The target is a DUF2524 domain-containing protein from an unclassified Bacillus.

Target sequence: MATRQSIEDYIHRCQEAIEFAQDQYNHTARQEHYNAEGYTQALQTLEDAYNEMAVLAMSANSQQRERLNRMRLQLQQVQNDLILQRY

Starting nanobody, numbered sequentially along its chain: QVQLVESGGGLVQAGASLRLSCAASGSLLNNPNSAIGWYRQAPGKQRELVAAISASGGYTNYADSVKGRFTISRDRAKNMVYLQMNSLKPEDTAVYYCNFQLITPGGILSSWGQGTQVTVSS

Modelled complex:
């Protein structure tokens, strides 16, 4: 079900999603203009990553699940940063 | 807590179709870190994943042995998950279980249904 290539492809897409979200966070933190569309896109992309991860985890072996869990922690950190920055 | 109830199993001849239903309930169902899957277990074998679907319905996955024959789907409004099983083979004979999984910081939480028997005669 989950292949080594499918996990690698997923991890790569998550890294891209994290980089995009970090860019939105850094833009706001430097007192640059707040971009509501970019924030919304970043949060939606992170939610999509959670949905895909849940399906991949069902067919993952223990090593792959550890990789997915490490990615989940990174996704969660960036998601929390974006949410809390607005308050 | 998630409760799962399967239905739709039975005895059929090879080549026939069956549709399994999984009724899900509980407060955790809408978490994007969750998925529902169908597993099966034949006598003397380990339980294996057959198909899985994400909370949104946007992501699915299938065991190689069922690709092209089985389709997982869900009705989010009714909290139902379905497994359409076409072109059934004797090797598909097993108890089929609906499973809910949620990824948490502490690991994967899992809830299982009671199972429904599918028997395919040659």
């Amino acid at each position: 079900m989950a292949t080594r290539q499918s996990i690698e492809d997923y991890i790569h897409r998550c890294q891209e999603a994290i980089e995009f979200a970090q860019d939105q966070y850094n833009h706001t933190a430097r007192q640059e203009h707040y971009n509501a569309e970019g924030y919304t896109q970043a949060l939606q992309t992170l939610e999509d990553a959670y949905n895909e991860m849940a399906v991949l985890a069902m067919s993952a072996n223990s090593q792959q699940r550890e990789r997915l869990n490490r990615m989940r922690l990174q996704l969660q950190q960036v998601q929390n940063d974006l949410i809390l920055q607005r308050y | 807590q998630v409760q799962l109830v399967e239905s739709g199993g039975g005895l059929v001849q090879a080549g026939a179709s069956l549709r399994l239903s999984c009724a899900a309930s509980g407060s955790l169902l809408n978490n994007p870190n969750s998925a529902i899957g169908w597993y099966r277990q034949a006598p003397g074998k380990q339980r294996e994943l057959v198909a899985a679907i994400s909370a949104s319905g946007g992501y699915t996955n299938y065991a190689d042995s069922v690709k092209g024959r089985f389709t997982i789907s869900r009705d989010r409004a009714k909290n139902m998950v379905y497994l359409q099983m076409n072109s059934l083979k004797p090797e598909d004979t097993a108890v089929y279980y609906c499973n809910f999984q949620l990824i948490t910081p502490g690991g994967i939480l899992s809830s299982w249904g009671q199972g429904t028997q599918v028997t395919v005669s040659s």

All structures and binding outcomes described here are computed, and none has been measured.

## Mutant 1

Q: How does the nanobody fare with Y59Q, a substitution in CDR2?

A: It ranks far lower than the starting design, which remains the incumbent. Binder Tyr59 rests against Asn51 and Glu52 on a target helix, whereas the mutant cannot be docked reliably. A flexible amide probably cannot replace the ring's broad, flat surface.

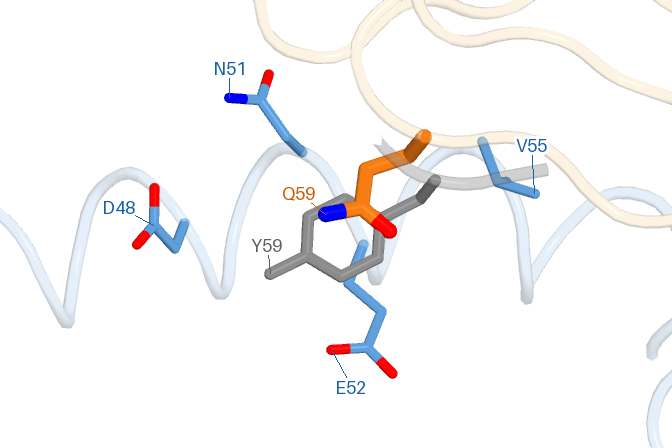
Y59Q beside target Asp48, Asn51, Glu52 and Val55, with the old side chain gray, the new one orange and target residues blue. Dashes in these pictures mark polar contacts in a single prediction; some don't hold up in repeat predictions, and the text doesn't count them.

## Mutant 2

Q: What does the shorter amide of Y59N do?

A: The mutant is predicted to bind far worse, and its placement is uncertain. Asparagine likely covers too little of target Asn51 and Glu52, where the tyrosine lies.

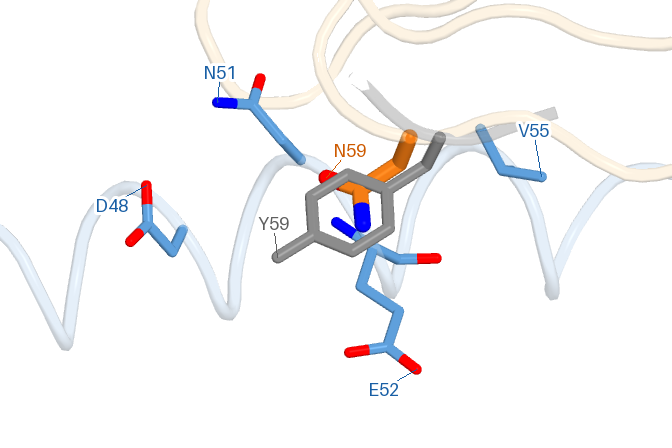
Y59N with target Asp48, Asn51, Glu52 and Val55.

## Mutant 3

Q: How does Y59L, a hydrophobic replacement, compare with the incumbent?

A: It comes out far behind in the prediction. No dependable pose emerges, suggesting that the surface at target Asn51 and Glu52 calls for an aromatic shape and that hydrophobicity alone is insufficient.

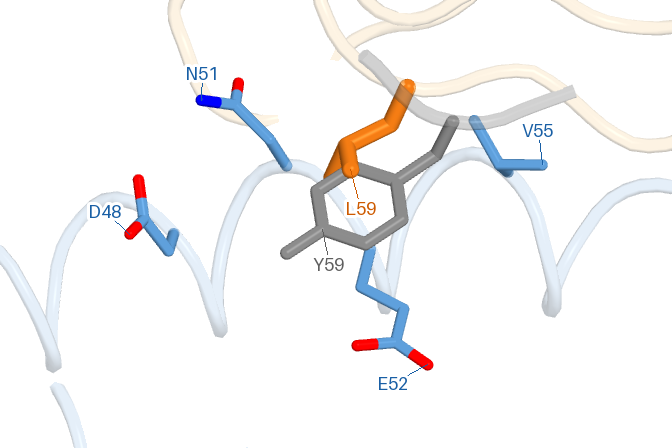
Y59L near target Asp48, Asn51, Glu52 and Val55.

## Mutant 4

Q: What follows from S54N+I108D, in CDR2 and CDR3?

A: The pair ranks far worse. In the incumbent, Ser54 sits against target Asn51, while Ile108 only grazes target Ala57 and Arg65. The mutant has no trustworthy pose, and this comparison cannot separate the added bulk from the added charge.

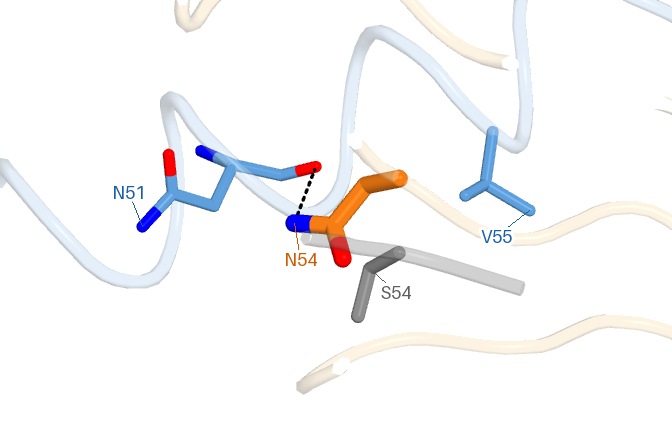
The S54N substitution with target Asn51 and Val55.

## Mutant 5

Q: P32L+I103L puts leucines in CDR1 and CDR3. What is the result?

A: The mutant is expected to be a weaker binder. Leu32 keeps proline's contact with target Glu47 but loses the backbone-to-backbone hydrogen bond with target Asn51. Leu103 still meets target Met53 but gives up Ala54 and Arg72. Binder Ala55 also loses its bond to Asn51. A new bond from binder Ser54 to Asn51 and a contact from binder Pro105 to Arg72 apparently do not compensate. Neither substitution can be blamed alone.

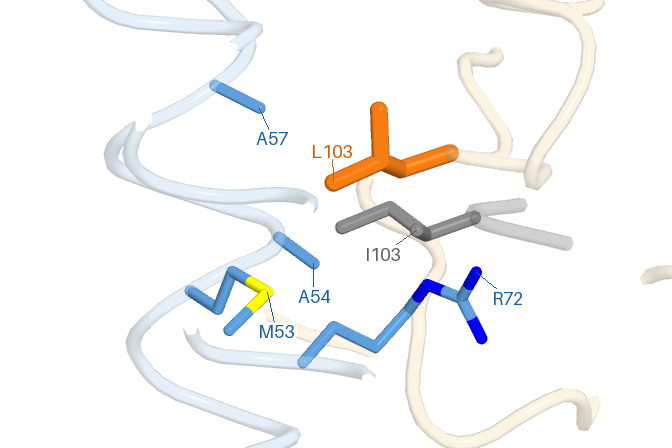
I103L among target Met53, Ala54, Ala57 and Arg72.

## Mutant 6

Q: S54T keeps the hydroxyl and adds a methyl group. How does it rank?

A: Far lower than the incumbent. Binder Ser54 lies against target Asn51, and with threonine the complex cannot be modelled with confidence. Even one extra methyl may crowd this spot.

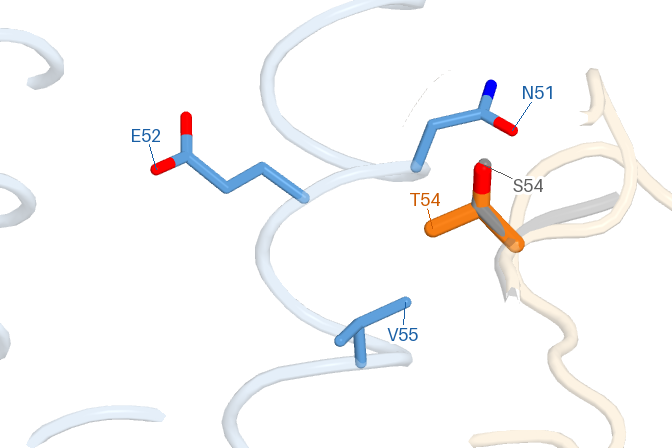
S54T laid onto the earlier design's pose, with target Asn51, Glu52 and Val55.

## Mutant 7

Q: What happens with S54N by itself?

A: Predicted binding is far worse. Serine's fit against target Asn51 gives way to an uncertain pose, again consistent with limited room. S54N is therefore sufficient for a large drop, and the effect of I108D in mutant 4 remains unknown.

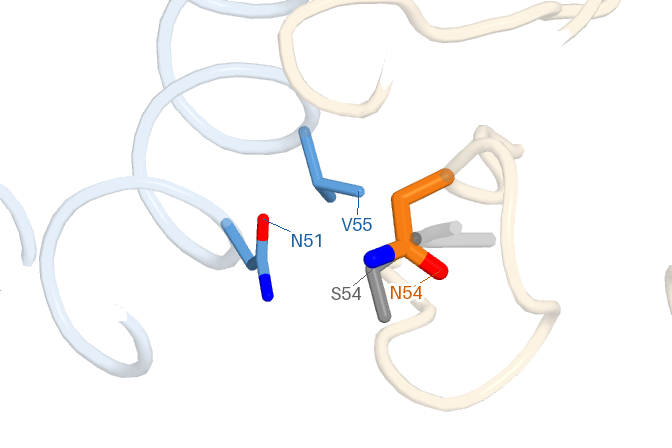
S54N next to target Asn51 and Val55.

## Mutant 8

Q: Where does A35M, in CDR1, leave the design?

A: Far behind in the prediction, so the starting design is still the incumbent. Binder Ala35 nestles among target Ala54, Val55 and Met58, while the mutant finds no reliable placement. Methionine matches the nonpolar character of this patch but is probably too long for it.

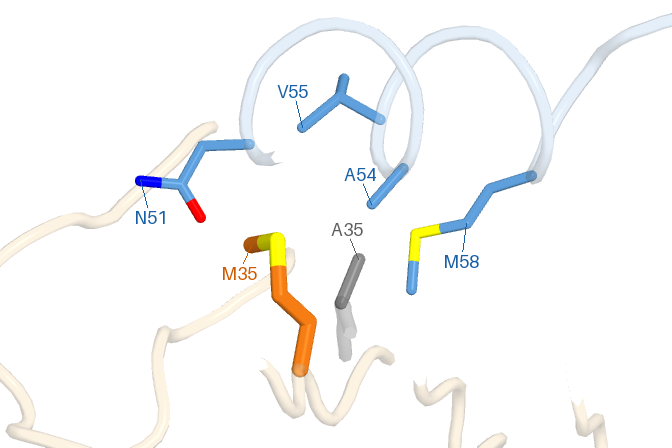
A35M facing target Asn51, Ala54, Val55 and Met58.

## Mutant 9

Q: How does the CDR2 pair S56N+Y59F fare?

A: It ranks higher and becomes the incumbent. Asn56 keeps the backbone hydrogen bond to target Asn51 and trades serine's side-chain bond for a packing contact there. Phe59 retains tyrosine's contacts with target Asn51 and Glu52 and adds Asp48. The ring thus seems to work without its hydroxyl, though the gain cannot be assigned to either substitution separately.

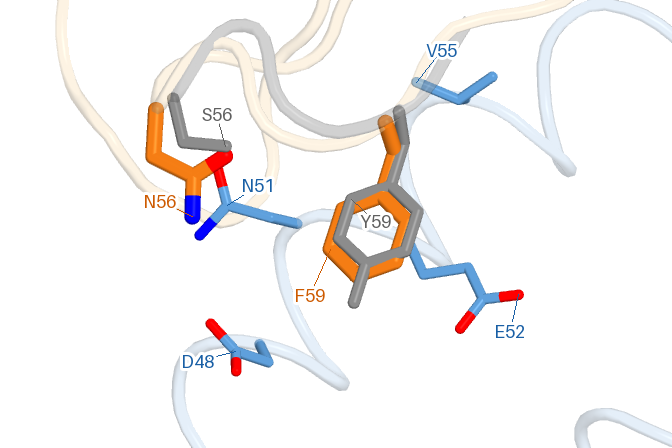
S56N+Y59F with target Asp48, Asn51, Glu52 and Val55.

## Mutant 10

Q: What does S54I+F59L do to the new incumbent?

A: The result is expected to be a much weaker binder. Ser54 meets target Asn51 and Phe59 spans target Asp48, Asn51 and Glu52, but their replacements yield no credible pose. Added bulk and a missing ring could both contribute, as the earlier single mutants suggest.

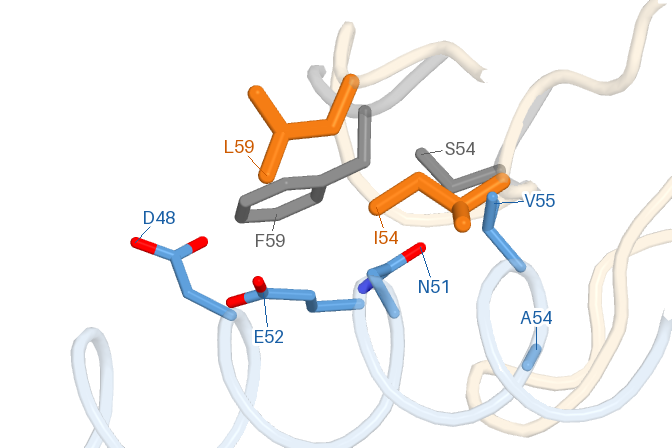
S54I+F59L laid onto the earlier design's pose, with target Asp48, Asn51, Glu52, Ala54 and Val55.

## Mutant 11

Q: How does the small, branched side chain of F59V compare?

A: It ranks far worse. Binder Val59 still touches target Asn51 and Glu52 and picks up Val55, but loses Asp48. Reaching similar neighbours apparently does not make up for the ring's broad face, in line with the other nonaromatic replacements.

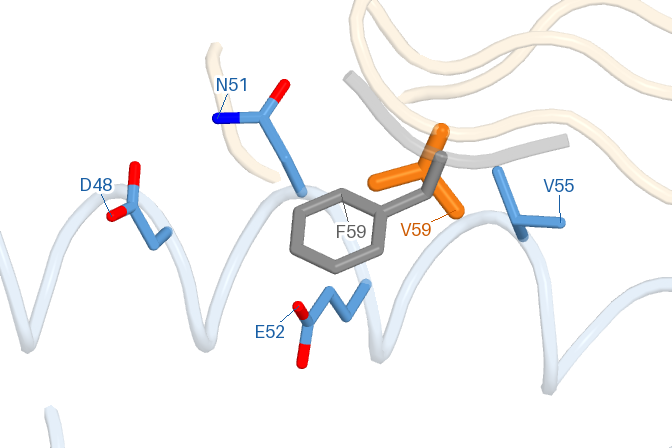
F59V beside target Asp48, Asn51, Glu52 and Val55.

## Mutant 12

Q: What about S54Q, with its longer polar side chain?

A: This mutant is predicted to bind much worse. Its position on the target is unresolved, and glutamine's flexibility seemingly does not offset its size where serine meets target Asn51.

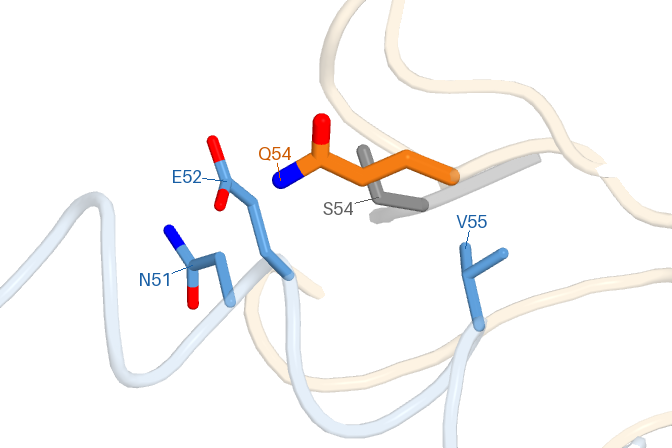
S54Q near target Asn51, Glu52 and Val55.

## Mutant 13

Q: N33L makes a polar CDR1 residue nonpolar. What is the outcome?

A: It comes out ahead in the prediction and joins S56N+Y59F in the incumbent. Binder Asn33 contacts target Tyr50, and Leu33 keeps that contact while also reaching target Arg72. Leucine plausibly fits better against the aromatic ring and the hydrocarbon stretch of the arginine.

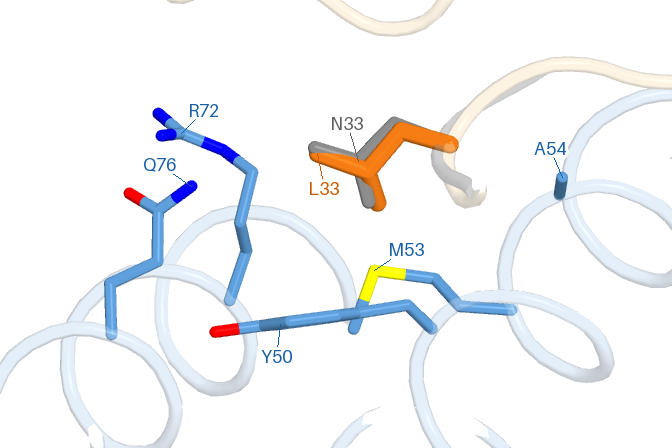
N33L among target Tyr50, Met53, Ala54, Arg72 and Gln76.

## Mutant 14

Q: What is the effect of N56Y, which adds a ring to CDR2?

A: It ranks lower than the incumbent. Like asparagine, Tyr56 lies against target Asn51 and bonds to it through the backbone, and it adds a hydrogen bond to target Glu47. Binder Pro32 and Ser54 gain bonds to Asn51, while Ala55 loses its own. That loss may matter, but the contacts do not clearly explain the decline.

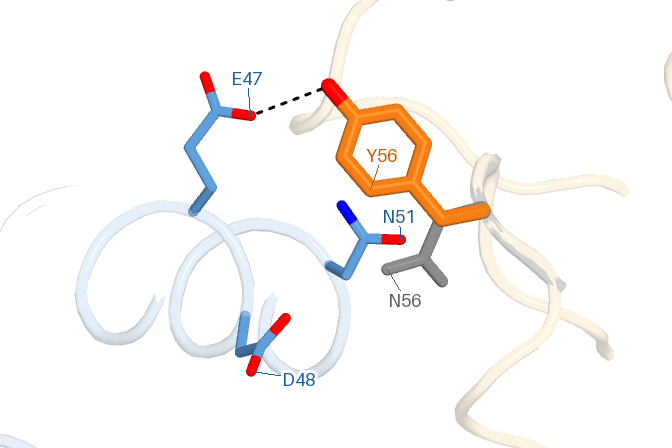
N56Y with target Glu47, Asp48 and Asn51.

## Mutant 15

Q: How does S54N+T60M, both in CDR2, turn out?

A: It falls far behind in the prediction. Where serine simply rests on target Asn51, Asn54 hydrogen-bonds to its backbone, but binder Pro32, Ala55 and Asn56 all lose their backbone bonds to that residue. Met60, like threonine, only brushes target Val55. Binder Phe59 gains contacts with target Val55 and Leu56, and Ile103 with target Ala54. The disrupted bonding probably outweighs these gains, and mutant 7 makes S54N the likelier cause.

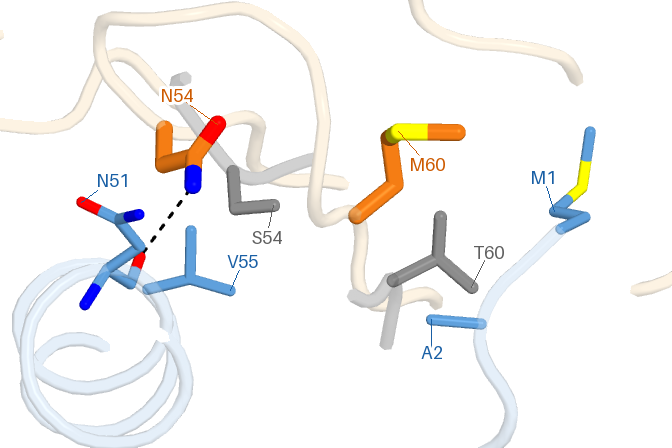
S54N+T60M with target Met1, Ala2, Asn51 and Val55.

## Mutant 16

Q: L33V+I103L swaps aliphatic side chains in CDR1 and CDR3. What happens?

A: A weaker binder is expected. Val33 keeps target Tyr50 but exchanges Arg72 for Met53. Leu103 retains target Met53 and Ala57, adds Arg65 and Asn69, and makes a backbone hydrogen bond to Arg72. Binder Ala52 newly touches target Met58, and the backbone of binder Thr104 bonds to Asn69. These added contacts leave the drop unexplained, and neither substitution is tested alone.

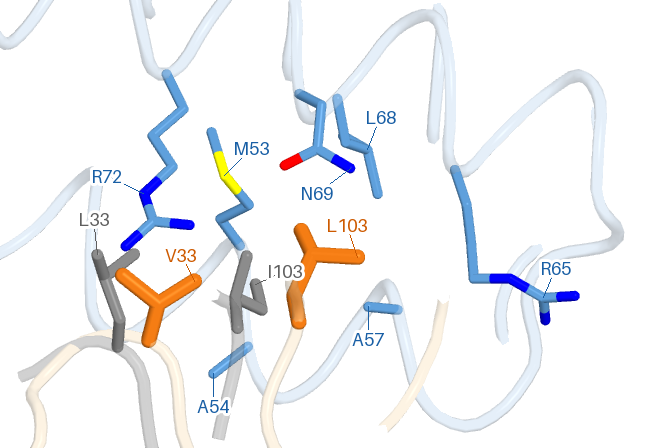
L33V+I103L with target Met53, Ala57, Arg65, Asn69 and Arg72.

## Mutant 17

Q: Where does T60N, in CDR2, rank?

A: About level with the incumbent, and it is not carried forward. Threonine and asparagine both make only glancing contact with target Val55, so there is probably little to alter.

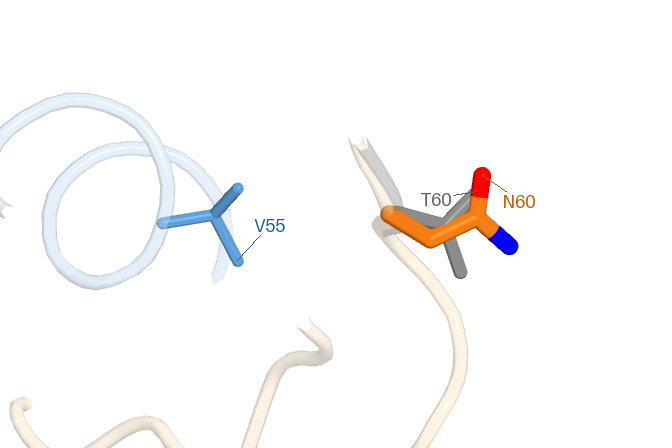
T60N beside target Val55.

## Mutant 18

Q: How does A55N, also in CDR2, affect the design?

A: It is predicted to bind about as well, and the incumbent stays. Both residues hydrogen-bond to target Asn51 through their backbone, which likely explains why the side chain makes little difference.

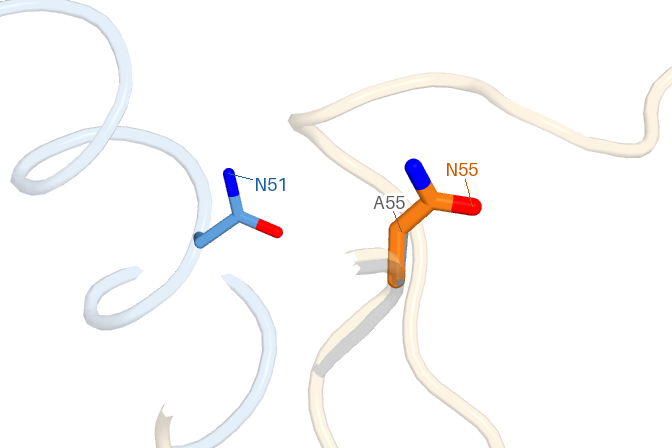
A55N beside target Asn51.

## The resulting design

The best design overall is N33L+S56N+Y59F. It ranks far higher than the starting nanobody, and its interface is predicted with confidence.

Final sequence: QVQLVESGGGLVQAGASLRLSCAASGSLLNNPLSAIGWYRQAPGKQRELVAAISANGGFTNYADSVKGRFTISRDRAKNMVYLQMNSLKPEDTAVYYCNFQLITPGGILSSWGQGTQVTVSS

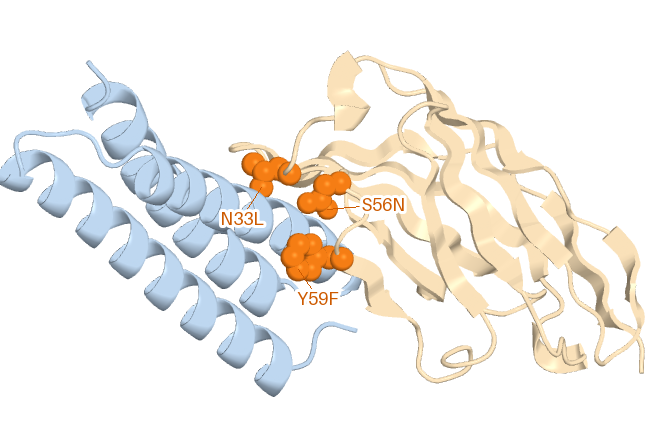
The whole final complex, with the target pale blue, the binder pale orange and side chains that differ from the start as orange spheres.

## What this target wants

The predictions favor a binder that surrounds target Asn51 with backbone hydrogen bonds from Pro32, Ala55 and Asn56. Beside them, they favor a small serine at binder position 54 and an aromatic ring at 59, with Phe59 and Asn56 the best pairing tried.

Nonpolar contacts carry much of the rest. The predictions prefer leucine at binder position 33, against target Tyr50 and Arg72, and a compact alanine at 35, against target Ala54, Val55 and Met58. Binder Tyr39, Leu49 and Gln101 also gather around Met58, while Ile103 meets target Met53 and Ala57. Binder positions 55 and 60 accept asparagine without benefit.

The clearest things to avoid are a larger residue at 54, methionine at 35 and loss of the ring at 59. Tyrosine at 56 and both pairs containing I103L are also disfavored. Extra contacts alone do not ensure better predicted binding, particularly when backbone bonds to target Asn51 are lost in exchange.